Editing a nanobody against PTS sugar transporter subunit IIB

The target is PTS sugar transporter subunit IIB from Zobellella.

Target sequence: MNHHSVVTELLAALGGADNLARLSHCATRLRVDLHDETRFDKERIERLAPVVAVIEGSVLGQHKAYQLVVGPDNSQALYQALVEAGRLEQGKERGRLKGLTRRLFGNRD

Starting nanobody, numbered sequentially rather than by an antibody scheme: QLQLVESGGGLVQAGGSMRLSCAASRNIANDHVGWHRQAPGKQRELVAKIIYRGTVYADSVKGRFTISRDNTKNTVYLQMNSLKVEDTAVYYCAAYSFTENEDYWGQGTQVTVSS

Structure prediction before any mutation:
């Protein structure tokens, strides 16, 4: 599977790189915390090929948590592709979130 | 908590048909369910899924494959028609339980399409 085009659409459906407060992954899931949950497009994400389910979490402080179930073979690859897509988006925006982006999209587990 | 067992795979000639079954150990009427496949050396990819808003098919199988669910038998089916050599893969059944907040995957069944 070519994850580049899927994660470009995923990032847009998450509200863009500037909407991501936290990004991590586990064996079968991507975990995202969003600044603005009104920019989260659940129906668009649920229809993406690797997405098995979308799980809404609670609000943690100023952020809304979500989990994207993507299965055991794709979680790390999708995470890495999403990090790269976020970096490319941040580069086009002249580094507005350069410091935060380094924490989220750089050396994450 | 949930066991998924795929069956119905095997050898089939190109142009042929095959139906895969996925038996679930409990009721799956409210679960997201689907079929994925993995060809040698490739990543696992979606074939078809049933989500609460309907069905989704990979572009490569649209019009040829049909996913369905029989809740009285706790079984998910994949009807595969007009099979092509590129459909050769291990096919995995998947389910996500919202009640248990868990995803489940079967061990897979081999489908081999010969020319």
């Amino acid at each position: 599977m070519n994850h580049h085009s899927v994660v470009t659409e995923l990032l847009a459906a998450l509200g863009g790189a500037d909407n991501l407060a936290r990004l991590s992954h586990c064996a079968t899931r991507l975990r995202v915390d969003l600044h603005d949950e009104t920019r989260f497009d659940k129906e668009r994400i649920e229809r993406l090929a690797p997405v098995v389910a979308v799980i809404e979490g609670s609000v943690l402080g100023q952020h809304k948590a979500y989990q994207l179930v993507v299965g055991p073979d794709n979680s790390q690859a999708l995470y890495q592709a999403l990090v790269e897509a976020g970096r490319l988006e941040q580069g086009k925006e002249r580094g507005r979130l350069k410091g935060l982006t380094r924490r989220l999209f750089g050396n994450r587990d | 908590q949930l066991q998924l067992v795929e069956s119905g795979g095997g050898l089939v000639q190109a142009g042929g048909s095959m139906r895969l079954s996925c038996a679930a150990s409990r009721n799956i009427a409210n679960d997201h369910v689907g079929w994925h496949r993995q060809a040698p050396g490739k990543q696992r990819e979606l074939v078809a899924k049933i989500i609460y808003r309907g069905t989704v098919y990979a572009d490569s199988v649209k019009g040829r494959f049909t996913i369905s669910r029989d809740n009285t038998k706790n079984t998910v089916y994949l009807q595969m028609n007009s099979l092509k050599v590129e459909d050769t893969a291990v096919y995995y059944c998947a389910a996500y339980s919202f009640t248990e907040n868990e995803d489940y995957w079967g061990q897979g069944t081999q489908v081999t399409v010969s020319s």

Every structure and binding outcome here is a computed prediction, not a measurement.

1. How does Tyr96Phe affect predicted binding? Tyr96, in the nanobody's CDR3 loop, rests against the target's strand residues Ala53, Ile55 and Val69. Predicted binding improves greatly, and this variant becomes the parent sequence, the base for further edits. Phe96 keeps those contacts and adds target Val52. Meanwhile, binder Asp103 loses its salt bridge to target Arg29, and binder Trp105 leaves target Val52 and Gly71. This nonpolar patch probably prefers a ring with no hydroxyl to bury.

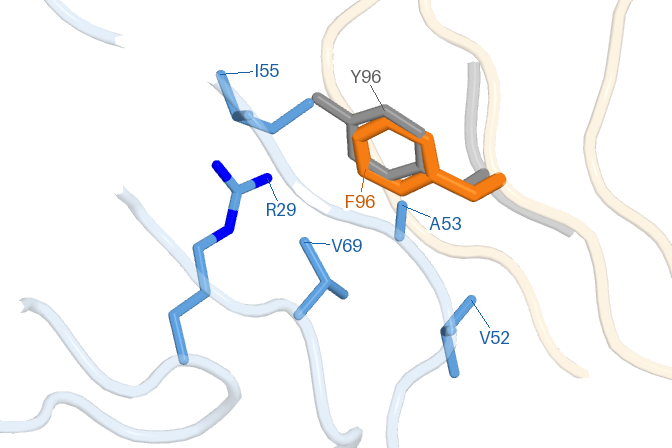
Tyr96Phe, with the old side chain in gray, the new one in orange, and target Arg29, Val52, Ala53, Ile55 and Val69 in blue. Each close-up shows one of several predicted models, with close polar atoms joined by dashes; a bond that most other predictions lack is treated as absent in the text.

2. Should we expect Phe96Ser to boost binding? The binder's Phe96 touches target Val52, Ala53, Ile55 and Val69. No, expect a steep decline. The variant has no reliable bound pose, so its contacts are unknown, but a small polar serine is unlikely to cover that patch.

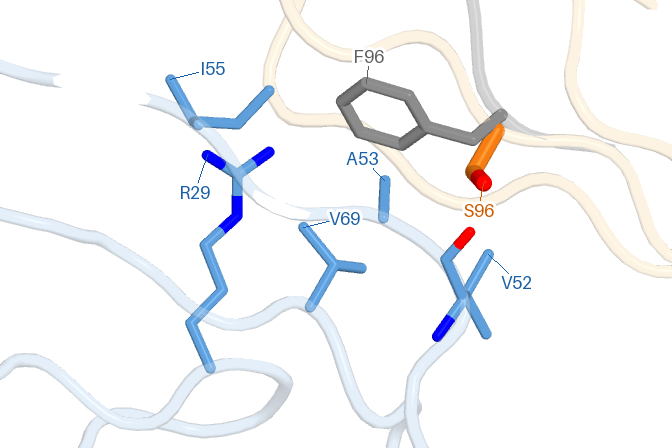
Phe96Ser, overlaid on the parent's pose near target Val52, Ala53, Ile55 and Val69.

3. Does Phe96Glu cost us anything in binding? The edit puts an acid where the ring meets the same hydrophobic strand residues. Yes, a large loss is predicted. No trustworthy complex emerges, plausibly because burying a negative charge among nonpolar side chains is expensive.

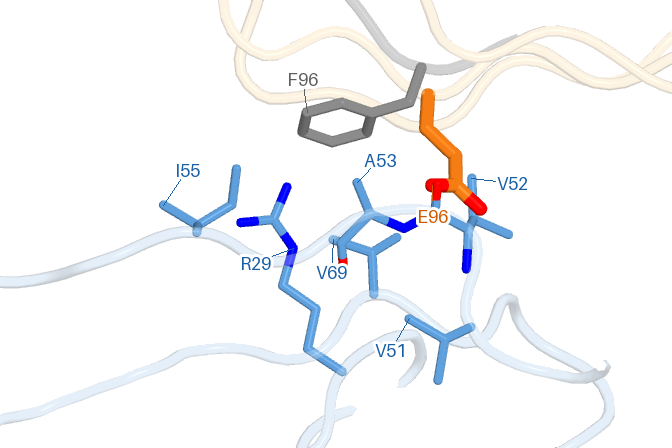
Phe96Glu, overlaid on the parent's pose near target Val51, Val52, Ala53, Ile55 and Val69.

4. What is the binding outcome of Phe96Ala? This trims the side chain lying across target Val52, Ala53, Ile55 and Val69 to a methyl group. Modelled binding is badly impaired. The nanobody cannot be placed with confidence, which suggests that this position needs bulk as well as nonpolar character.

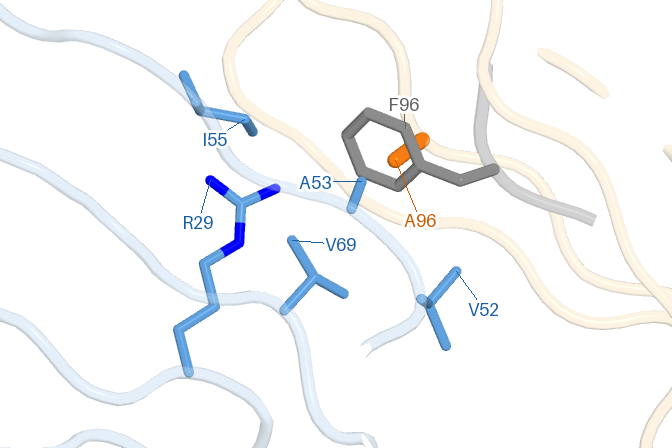
Phe96Ala beside target Val52, Ala53, Ile55 and Val69.

5. Is Tyr52Ser likely to boost binding? The binder's Tyr52, in CDR2, makes no consistent contact with the target. Yes, a boost is predicted, and the edit joins the parent sequence. Ser52 only grazes Glu46 on a target helix, which hardly explains the gain. Removing a bulky ring may help the neighboring CDR2 residues settle against that helix.

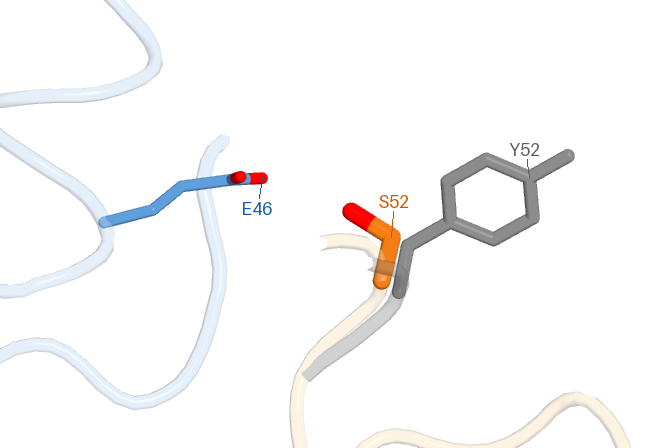
Tyr52Ser beside target Glu46.

6. Is there a binding cost to Ser97Asp? The binder's Ser97 sits in CDR3 without a regular partner on the target. No, predicted binding holds about level, and the edit is not carried forward. Asp97 finds no partner either, which may be why the added charge matters little. A salt bridge appears between binder Arg53 and target Glu43, without evident benefit.

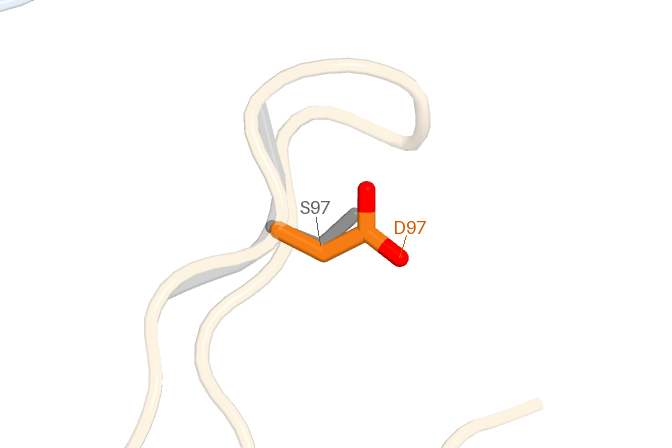
Ser97Asp, with no target residue near enough to draw.

7. How does binding respond to Asn101Gly? The binder's Asn101, in CDR3, hydrogen-bonds to target Arg29 through both backbone and side chain. Computed binding is impaired, so Asn101 stays. Glycine keeps only the backbone bond, and binder Phe98 loses contact with target Ile55. The missing side-chain bond and a floppier loop could both contribute.

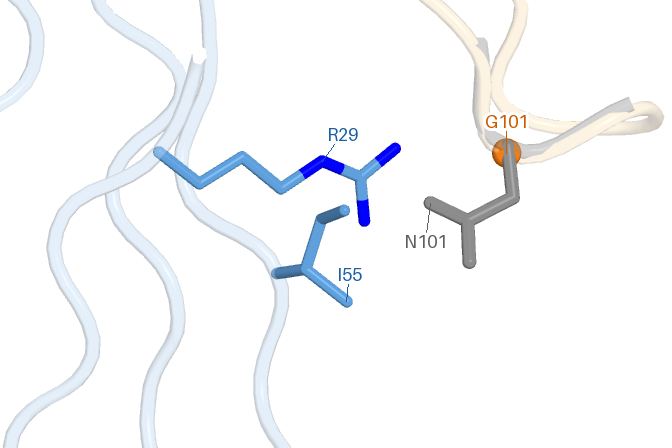
Asn101Gly with target Arg29 and Ile55.

8. Should we expect a boost from Phe96Leu? The binder's ring spans target Val52, Ala53, Ile55 and Val69, and leucine is also large and hydrophobic. No, expect a sharp decline. There is no dependable pose to inspect, but hydrophobicity alone appears insufficient: the ring's reach or flatness probably matters.

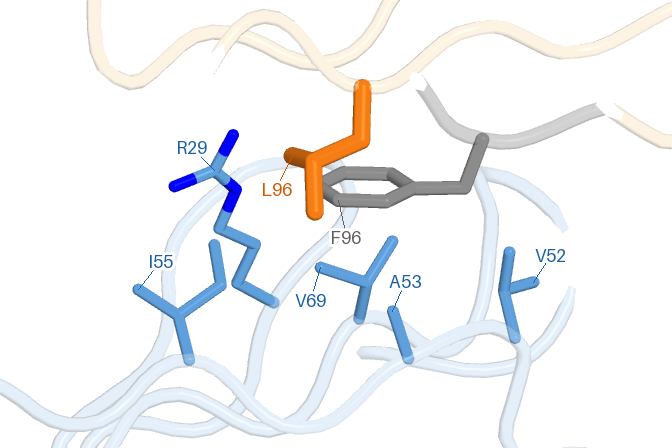
Phe96Leu beside target Val52, Ala53, Ile55 and Val69.

9. Does Phe96Ile cost any binding? The ring on that same target patch gives way to a side chain that branches near the backbone. Yes, the predicted loss is severe, and the parent sequence keeps Phe96. The bound arrangement is uncertain, but isoleucine, like leucine, presumably cannot reproduce a broad aromatic face.

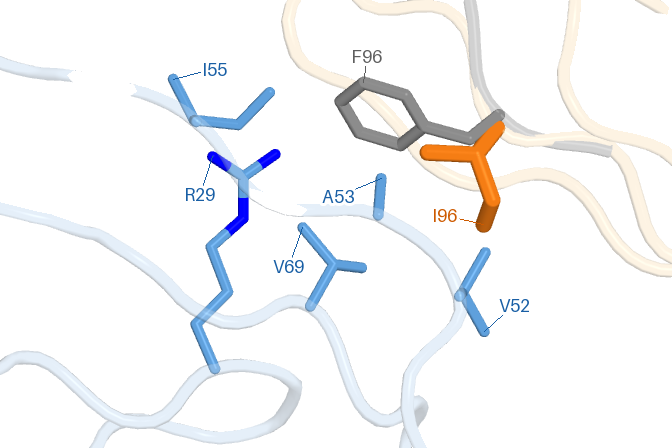
Phe96Ile, overlaid on the parent's pose near target Val52, Ala53, Ile55 and Val69.

10. What does Phe98Val do to binding? The binder's Phe98, also in CDR3, leans on target Ala53 and Ile55. Predicted binding is greatly impaired, so Phe98 stays. The variant yields no convincing complex. Valine may be too short to cover the surface that Phe98 shares with binder Phe96.

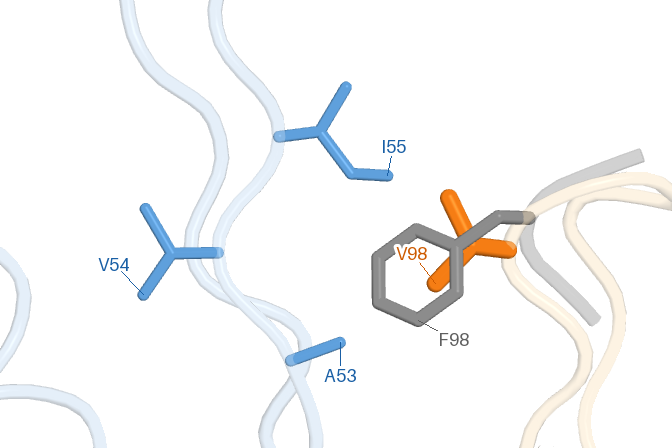
Phe98Val with target Ala53, Val54 and Ile55.

11. Can we expect Lys49Leu to strengthen binding? The binder's Lys49, in CDR2, hydrogen-bonds to the backbone of target Glu46, Leu48 and Val51 and lies against Arg47. No, expect a large decline. No reliable pose is found. Lysine's charged amine likely suits the carbonyl oxygens exposed where the target helix turns into a loop, and leucine's side chain cannot bond to them.

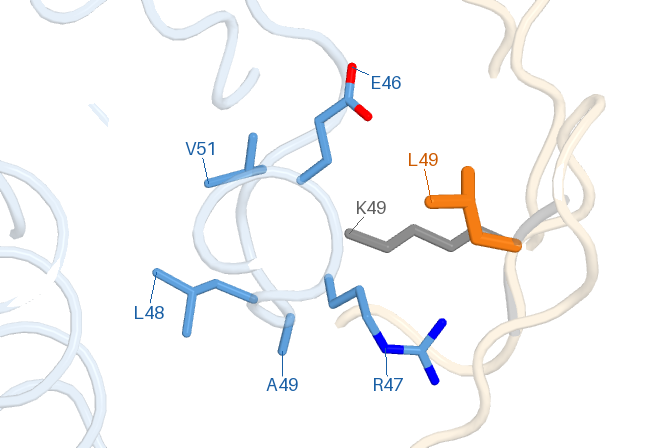
Lys49Leu, overlaid on the parent's pose near target Glu46, Arg47, Leu48 and Val51.

12. Do we give up any binding with Lys49Ser? A hydroxyl replaces the amine that reaches the backbone of target Glu46, Leu48 and Val51. Yes, modelled binding drops heavily. The nanobody's placement is unresolved. Serine can donate a hydrogen bond, but it is uncharged and probably too short to reach.

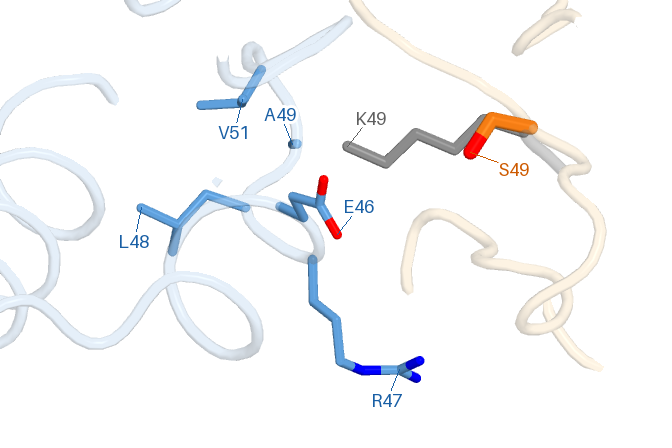
Lys49Ser, overlaid on the parent's pose near target Glu46, Arg47, Leu48 and Val51.

13. How does binding fare with Lys49Phe? Besides bonding to the target backbone, the lysine touches target Arg47. Predicted binding is far weaker. No new contacts can be assigned with confidence. A ring offers packing surface, but that seems a poor substitute for the amine's hydrogen bonds.

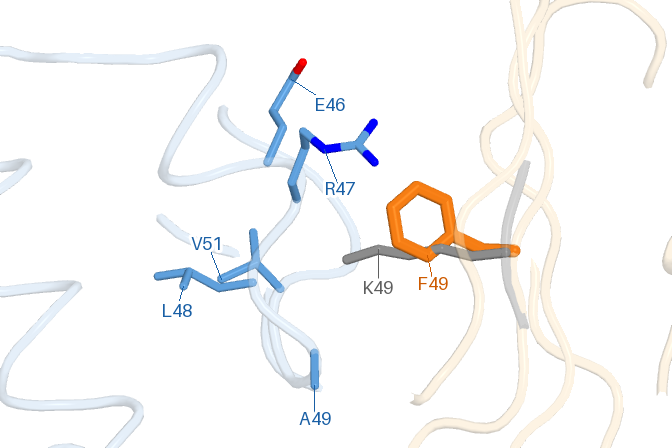
Lys49Phe, overlaid on the parent's pose near target Glu46, Arg47, Leu48 and Val51.

14. Is a boost likely from Lys49Val? The edit swaps the long side chain that reaches target Glu46, Leu48 and Val51 for a compact one. No, a steep decline is expected, and the parent sequence keeps Lys49. The pose is again uncertain, and valine, being short and nonpolar, presumably leaves those carbonyls without a partner.

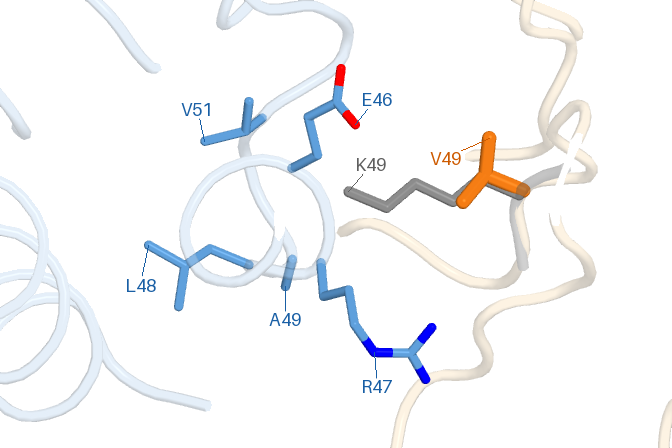
Lys49Val, overlaid on the parent's pose near target Glu46, Arg47, Leu48 and Val51.

15. Does Asp103Leu cost us anything in binding? In the parent sequence, CDR3's Asp103 touches target Val69 and no longer pairs with target Arg29. No, it gains predicted binding, and the edit is carried forward. Leu103 sits against target Val52, while binder Arg53 forms a salt bridge with target Glu43 and binder Thr55 gains a backbone hydrogen bond to target Arg47. Leucine probably suits this nonpolar surface better than an unpaired acid does. The same salt bridge came with Ser97Asp to little effect, so it is unlikely to explain the gain alone.

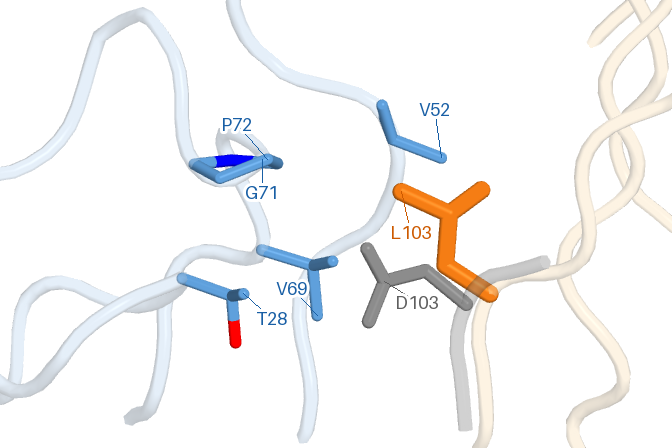
Asp103Leu with target Thr28, Val52, Val69, Gly71 and Pro72.

16. What is the binding outcome of Lys49Trp? The binder's lysine still holds the backbone of target Glu46, Leu48 and Val51 and touches Arg47. Computed binding is severely impaired, and the edit is dropped. Trp49 meets target Val52 but makes none of those hydrogen bonds. Binder Ile51 and Thr55 lose target Arg47, and binder Arg44 loses its salt bridge to target Asp73. New contacts from binder Gln43, Arg53 and Val56 to target Asp73, Glu46 and Ala49, respectively, apparently cannot make up for the missing amine.

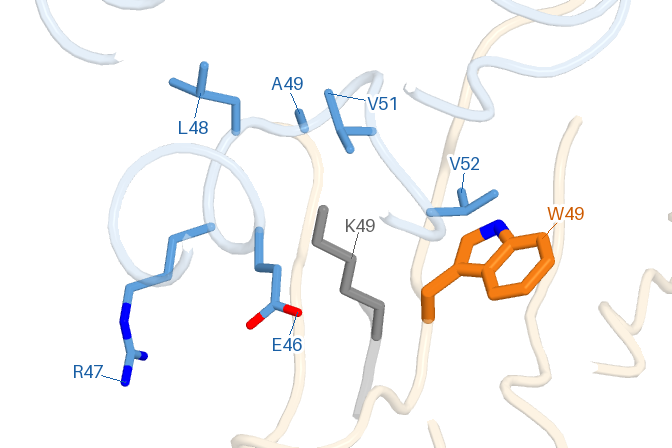
Lys49Trp with target Glu46, Arg47, Leu48, Val51 and Val52.

The best design in the series is Tyr52Ser + Tyr96Phe + Asp103Leu. It is predicted to bind far better than the starting nanobody, with a confidently modelled interface.

Final sequence: QLQLVESGGGLVQAGGSMRLSCAASRNIANDHVGWHRQAPGKQRELVAKIISRGTVYADSVKGRFTISRDNTKNTVYLQMNSLKVEDTAVYYCAAFSFTENELYWGQGTQVTVSS

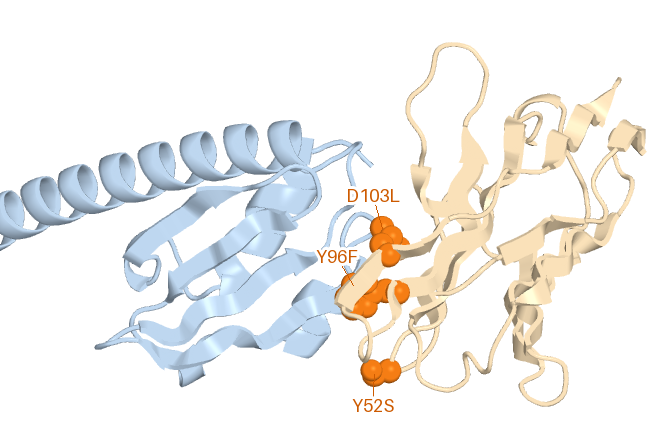
The final complex, with the target in pale blue, the binder in pale orange and the side chains that differ from the start as orange spheres.

So what does this target want from a binder? The predictions favor phenylalanines at binder positions 96 and 98, covering the hydrophobic strand surface of target Val52, Ala53, Ile55 and Val69, with leucine alongside at 103. They also strongly favor lysine at binder position 49, where a long side chain delivers a charged hydrogen-bond donor to the backbone at the end of the target helix. In support, they prefer binder Asn101 for bonding to target Arg29, and a small serine over tyrosine at binder position 52. Position 97 accepts serine or aspartate.

The predictions argue against aliphatic, small or acidic residues at binder position 96, where even tyrosine falls well short of phenylalanine. They also disfavor shrinking Phe98 to valine, replacing Asn101 with glycine, leaving an unpaired acid at 103, and trading Lys49 for a hydrophobic or short polar side chain.